The target is bacterial aspartate 1-decarboxylase: MQIHLIKSKIHRVTVTGANLNYIGSITIDENLMDAANLVEGEKIQVVNNSNGERLETYAIPGERGSGEITLNGAAARKVSPGDILILMAYAIMTPEEAKTFQPKLVFPNEKNLLK

The starting design is a 69-residue minibinder: GPEEEYEEFLSQLTPEQLEVFLAVFQNTLENNGEEMTEEELEEFFEDFYEHYVYFEDPDENGKPVFIPQ

The site includes the target's N-terminal strand, neighbouring strand residues such as Met88 and Tyr90, and a C-terminal stretch from Pro95 to Lys115. The binder pairs its first strand with the target's N-terminal strand and lays its second and third helices against the surrounding surface. All structures and binding outcomes here come from computation rather than experiment. Each step makes one or more swaps in the parent, the best binder so far.

Problem 1. Do p.Phe25Tyr, p.His51Tyr, p.Tyr52His and p.Asp57Val together leave binding unchanged?

Solution. No, predicted binding goes up greatly, and this variant becomes the parent. In the third helix, Tyr51 keeps histidine's contacts with target Met88 and Tyr90, while its longer side chain reaches target Val47 and hydrogen-bonds to Arg54. In the following loop, His52 retains contact with target Ile6 and Leu105 and adds a hydrogen bond to Lys9. Binder positions 25 and 57 make no lasting contact. The new interactions plausibly help, but no swap is tested alone.

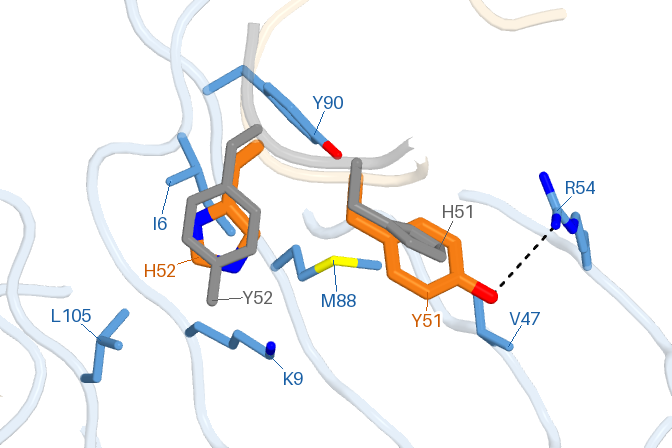
Swaps p.Tyr52His and p.His51Tyr near target Ile6, Lys9, Val47 and Arg54, with old side chains gray, new ones orange and target residues blue. These views use one predicted model apiece and draw its polar contacts as dashes; the discussion ignores those that don't recur across predictions.

Problem 2. Does the p.His52Trp variant show enhanced affinity over the parent?

Solution. No, predicted affinity is diminished, so His52 stays. Tryptophan keeps the backbone bond to target Ile6 and spreads onto Lys9 and Pro103, but loses the hydrogen bond to Lys9. Extra bulk appears a poor substitute for that polar contact.

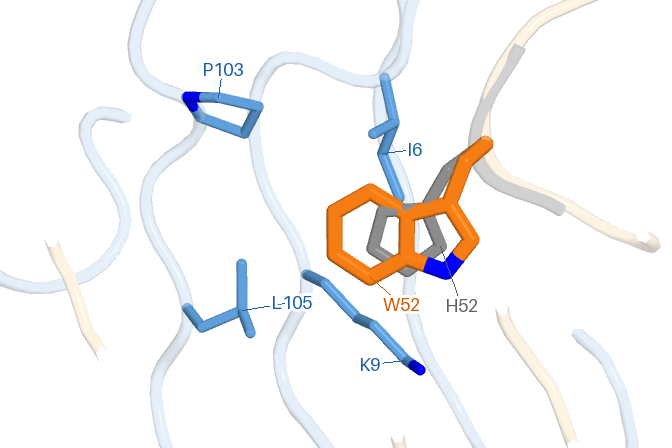
Swap p.His52Trp beside target Ile6, Lys9, Pro103 and Leu105.

Problem 3. Would p.Asn27Thr, p.Asn31Ser, p.Glu40Tyr and p.Val53Thr disrupt binding to the target?

Solution. Yes, binding is predicted to be severely disrupted, and the parent stands. In the parent, Asn27 hydrogen-bonds to the backbone of target Phe101, Asn31 touches target Gln102, Glu40 forms a salt bridge with target Lys115, and Val53 rests on target Leu5. The variant cannot be placed reliably, so its shorter polar side chains and lost charge are only possible causes.

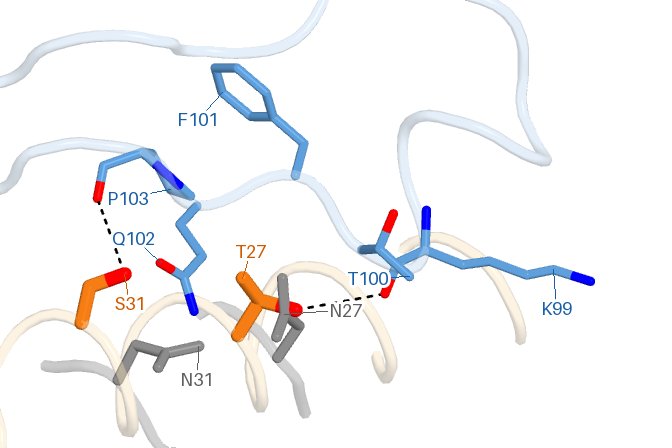
Swaps p.Asn27Thr and p.Asn31Ser along target Lys99 to Pro103.

Problem 4. Would p.Val20Tyr, p.Glu35His, p.Phe44Tyr and p.Asp47Val strengthen how the binder grips the target?

Solution. No, they greatly weaken the modelled grip and are discarded. The parent's Val20 meets target Pro95 and Lys99, Phe44 meets target Leu105, and Asp47 pairs with target Lys9, while Glu35 has no regular partner. No dependable complex emerges. Crowding at binder position 20 or removal of the salt bridge could contribute.

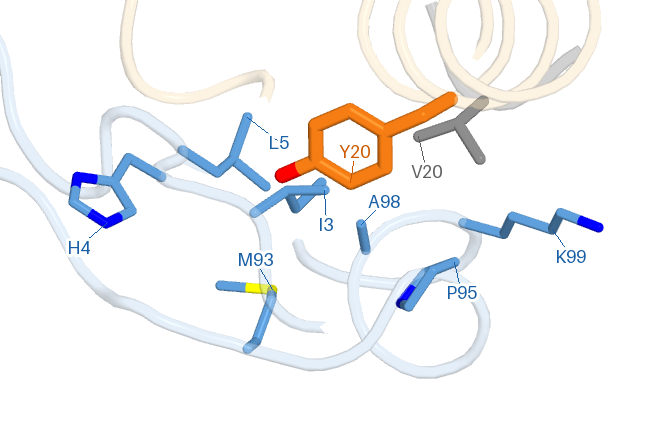
Swap p.Val20Tyr, laid onto the parent's pose, near target Ile3, Pro95, Ala98 and Lys99.

Problem 5. What is your verdict on p.Met36Ala, p.Phe44Tyr, p.Asp47Glu and p.Tyr51Val: a help, a hindrance, or neither?

Solution. A large hindrance to predicted binding, so the parent remains. The swaps trim binder Met36, which covers target Phe107, and binder Tyr51, which reaches target Val47, Arg54 and Met88. They also alter partners of target Leu105 and Lys9. Lost packing is a reasonable suspect, though the variant's placement is uncertain.

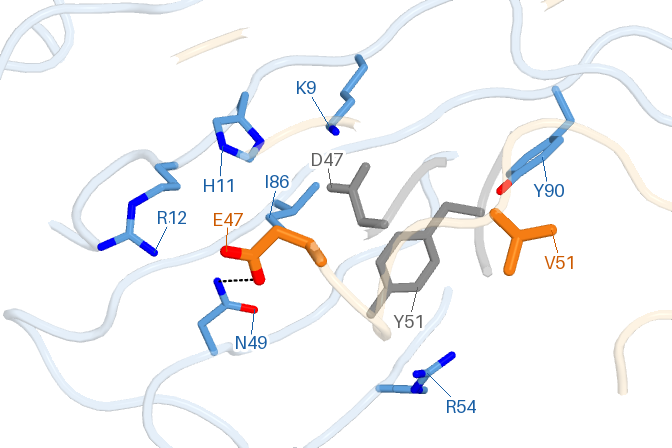
Swaps p.Tyr51Val and p.Asp47Glu near target Lys9, Arg54 and Tyr90.

Problem 6. For the variant with p.Leu22Glu, p.Glu35Gln, p.Glu40Asp and p.Phe45Lys, in which direction does binding move, if any?

Solution. Upward: computed binding improves, giving a new parent. Binder Gln35 gains contact with target Phe107, and Asp40 preserves glutamate's contacts with target Phe107 and Lys115. Binder Glu43 also gains a salt bridge to target Arg12. Helix positions 22 and 45 turn from hydrophobic to charged without engaging the target. The credit belongs to the group.

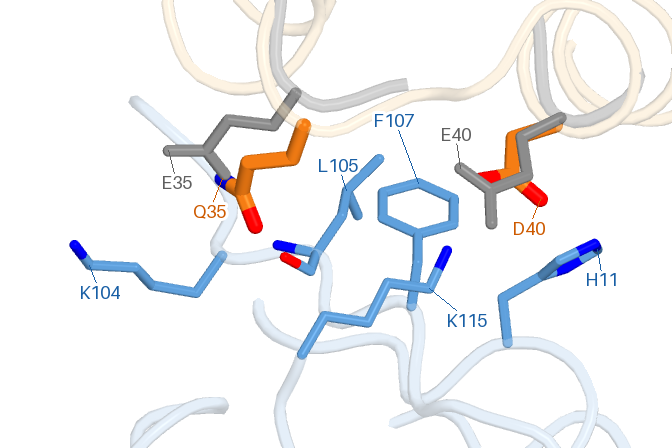
Swaps p.Glu40Asp and p.Glu35Gln beside target Phe107 and Lys115.

Problem 7. Does p.Phe55Val leave binding unchanged?

Solution. No, predicted binding goes down sharply, and Phe55 is kept. Both side chains touch target Ile3 from the binder's first strand, but valine offers less hydrophobic surface, and binder Phe66 loses contact with target His4. The larger ring may help seat this part of the sheet.

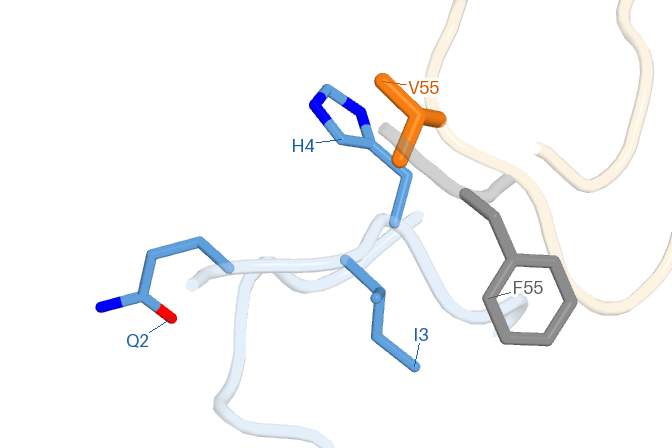
Swap p.Phe55Val opposite target Gln2, Ile3 and His4.

Problem 8. Does the variant with p.Asn32Trp and p.Phe44Ile show enhanced affinity over the parent?

Solution. No, expected affinity is diminished, and neither swap is kept. In the second helix, Asn32 hydrogen-bonds to the backbone of target Pro103 and Leu105. Tryptophan leans on target Lys104 and Leu105 without those bonds. Binder position 44 shifts from target Leu105 to Phe107, and binder Thr28 and His52 also leave Leu105. Either the lost bonds or the looser packing could matter.

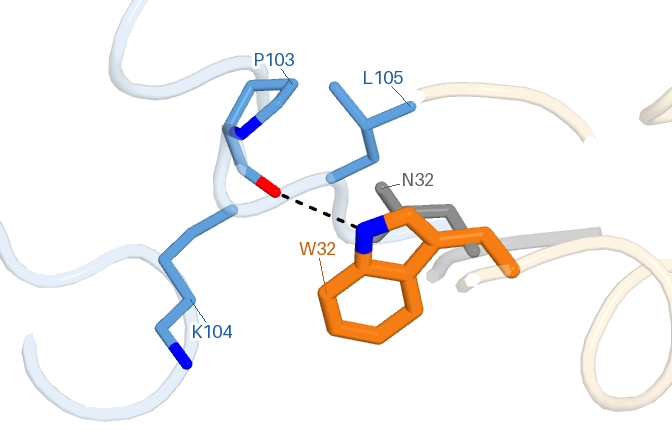
Swap p.Asn32Trp beside target Pro103, Lys104 and Leu105.

Problem 9. Would p.Val20Ile, p.Asn32Tyr, p.Phe44Ala and p.His52Leu disrupt binding to the target?

Solution. Yes, modelled binding is badly disrupted, so the parent stays. The swaps remove the hydrogen-bonding side chains of binder Asn32 and His52 and the ring of Phe44, all touching target Leu105, and enlarge Val20 beside target Pro95. With no trustworthy arrangement for the variant, the cause remains open.

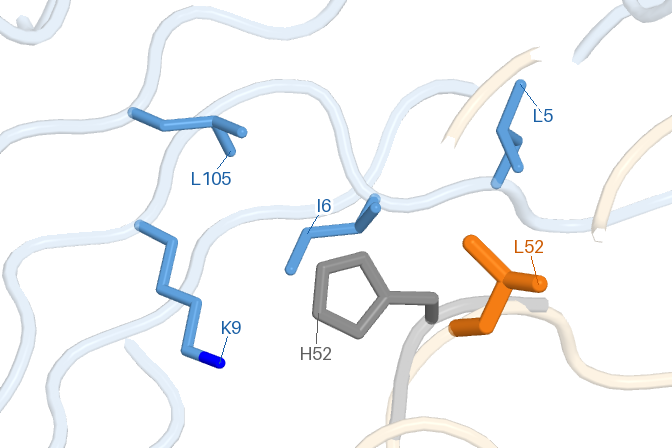
Swap p.His52Leu near target Leu5, Ile6, Lys9 and Leu105.

Problem 10. Would p.Val24Trp and p.Asp40Leu strengthen how the binder grips the target?

Solution. No, the predicted grip is far weaker, and both are dropped. Binder Val24 sits against target Leu5 and Ala98, where tryptophan may not fit. Leucine cannot reproduce Asp40's salt bridge to target Lys115. Both explanations rest on the parent, since the variant has no clear binding position.

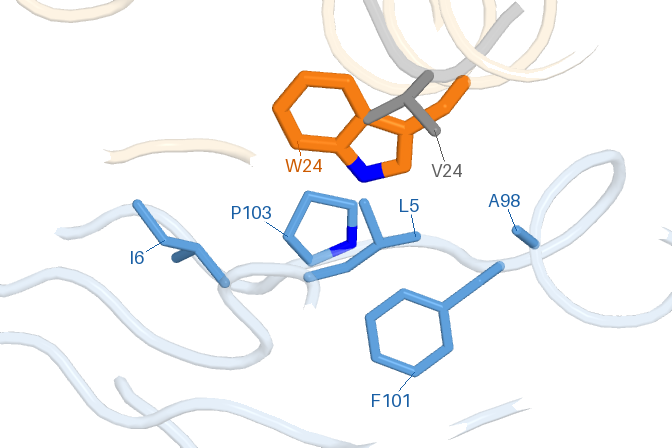
Swap p.Val24Trp among target Leu5, Ala98, Phe101 and Pro103.

Problem 11. What is your verdict on p.Val20Trp: a help, a hindrance, or neither?

Solution. A large hindrance, by prediction, so Val20 stays. Valine tucks the second helix against target Pro95 and Lys99, whereas tryptophan yields no convincing complex. This lone swap suggests there is little room here, consistent with the tyrosine in step 4.

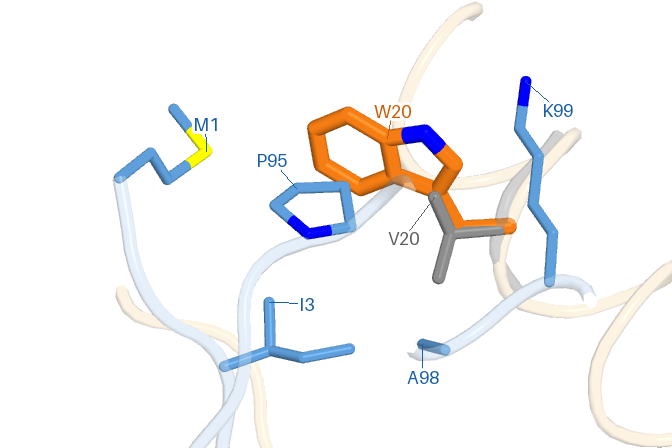
Swap p.Val20Trp near target Ile3, Pro95, Ala98 and Lys99.

Problem 12. For the variant with p.Thr28Val and p.Glu43Trp, in which direction does binding move, if any?

Solution. Downward: computed binding deteriorates, and the parent is retained. Binder Val28 keeps target Leu105 and adds Pro103, though binder Phe44 loses Leu105. In the third helix, Trp43 lies against target His11 and Arg12 without glutamate's hydrogen bond and salt bridge. That basic patch probably suits an acid better.

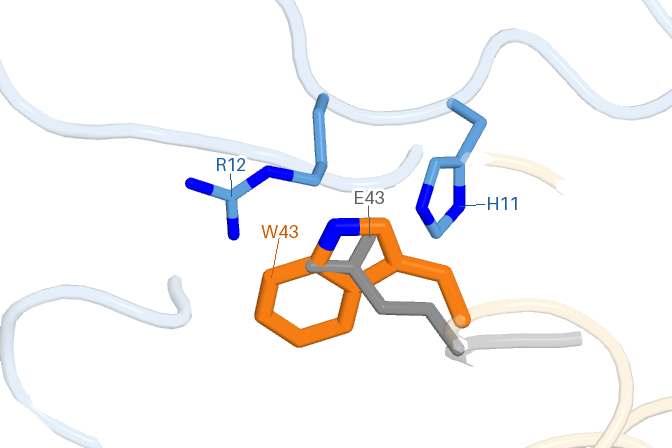
Swap p.Glu43Trp beside target His11 and Arg12.

Problem 13. Does p.Asn31Ala leave binding unchanged?

Solution. No, predicted binding goes up, and Ala31 joins the parent. Alanine gives up a hydrogen bond to target Gln102 but still touches it. Binder Asn27 now meets target Thr100, and Thr28 meets target Pro103. A small residue that favors helices may let the second helix settle more snugly.

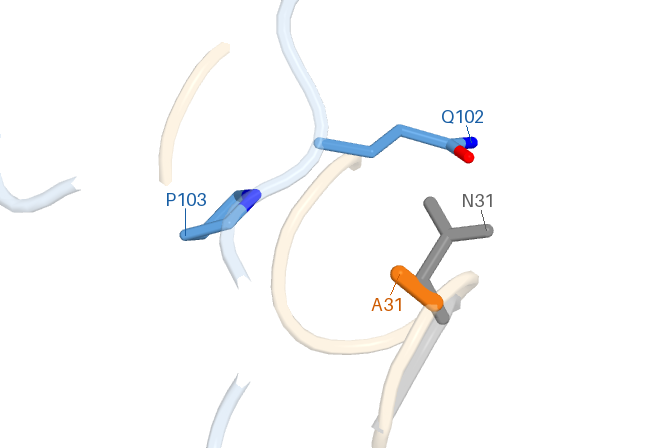
Swap p.Asn31Ala beside target Gln102 and Pro103.

Problem 14. Does the variant with p.Tyr54Lys and p.Phe66His show enhanced affinity over the parent?

Solution. No, expected affinity is greatly diminished, and the pair is rejected. The parent's Tyr54 pairs its backbone with target His4 and touches both His4 and Tyr90. Phe66, on the binder's second strand, also touches His4. Making both more polar may undermine this patch, but the variant's contacts cannot be assigned reliably.

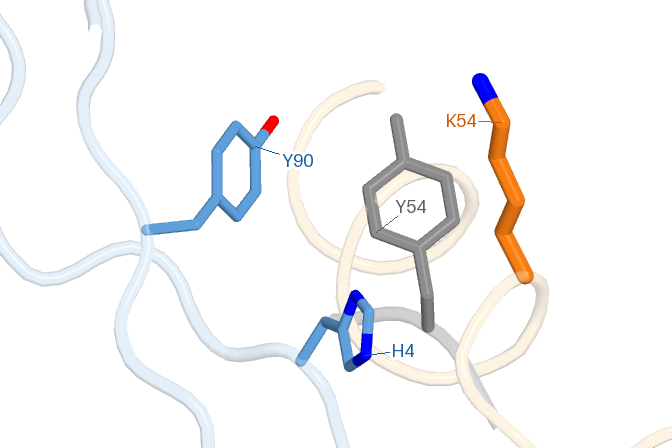
Swap p.Tyr54Lys, laid onto the parent's pose, near target His4 and Tyr90.

Problem 15. Would p.Gln17Met and p.Phe66Ile disrupt binding to the target?

Solution. No, they enhance modelled binding and are carried forward. In the second helix, Met17 reaches target Met1, where glutamine had no stable contact. Ile66 maintains the packing against target His4. Binder Val20 trades target Lys99 for Ile3, Phe55 adds target Met1, and Glu56 pairs its backbone with target Gln2. Together the swaps seem to secure the target's N-terminus.

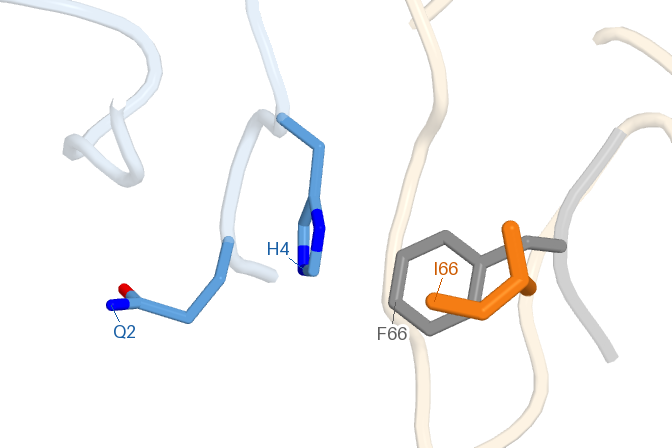
Swap p.Phe66Ile near target Gln2 and His4.

Problem 16. Would p.Tyr54Lys alone strengthen how the binder grips the target?

Solution. No, predicted binding stays roughly where it was, so Tyr54 remains. Lysine preserves the backbone bond to target His4 and the packing against Tyr90, presumably through its long carbon chain. This casts suspicion on His66, or the combination, in step 14, although the parent has since changed.

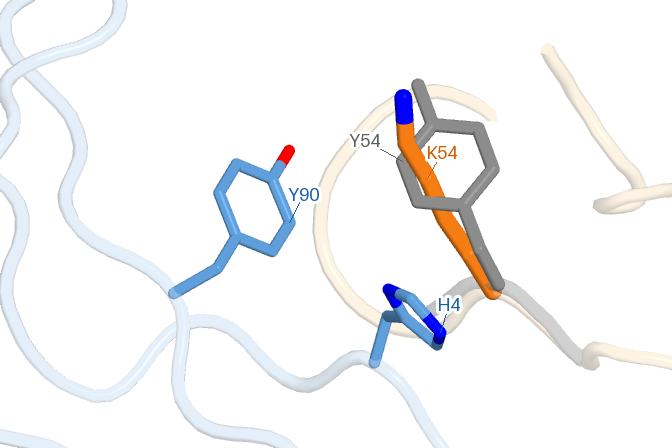
Swap p.Tyr54Lys beside target His4 and Tyr90.

The best design combines steps 1, 6, 13 and 15 and is predicted to bind far better than the start: GPEEEYEEFLSQLTPEMLEVFEAVYQNTLEANGEQMTEEDLEEFKEDFYEYHVYFEVPDENGKPVIIPQ

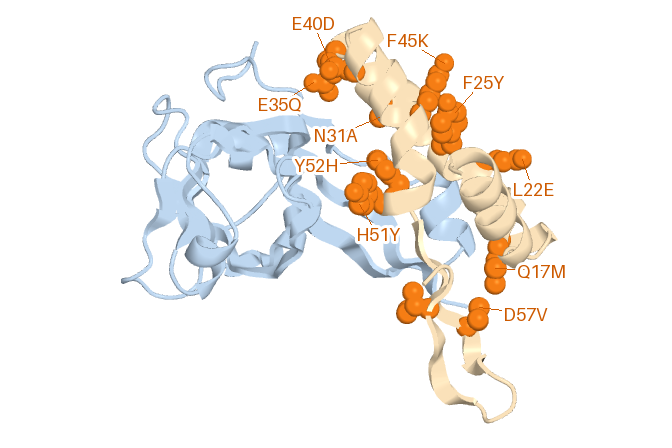
The final complex, with target pale blue, binder pale orange and side chains that differ from the start as orange spheres.

The predictions favor a binder whose backbone pairs with target Gln2, His4 and Ile6, flanked by hydrophobic side chains: a large one at binder position 55 and, supported as a pair, Met17 and Ile66. Binder position 54 accepts tyrosine or lysine in that setting. Along the second helix, they favor compact residues at 20, 31 and probably 24, with Asn27 and Asn32 bonding to the target's backbone.

Elsewhere, the favored binder sets Phe44 against target Leu105, Tyr51 against target Val47 and Met88, and His52 within hydrogen-bonding reach of target Lys9. Acids at binder positions 40 and 43 face target Lys115 and the His11–Arg12 patch. Most of these preferences come from grouped swaps and remain tentative. The clearest things to avoid, by prediction, are tryptophan at binder positions 20 or 52 and shrinking Phe55 to valine.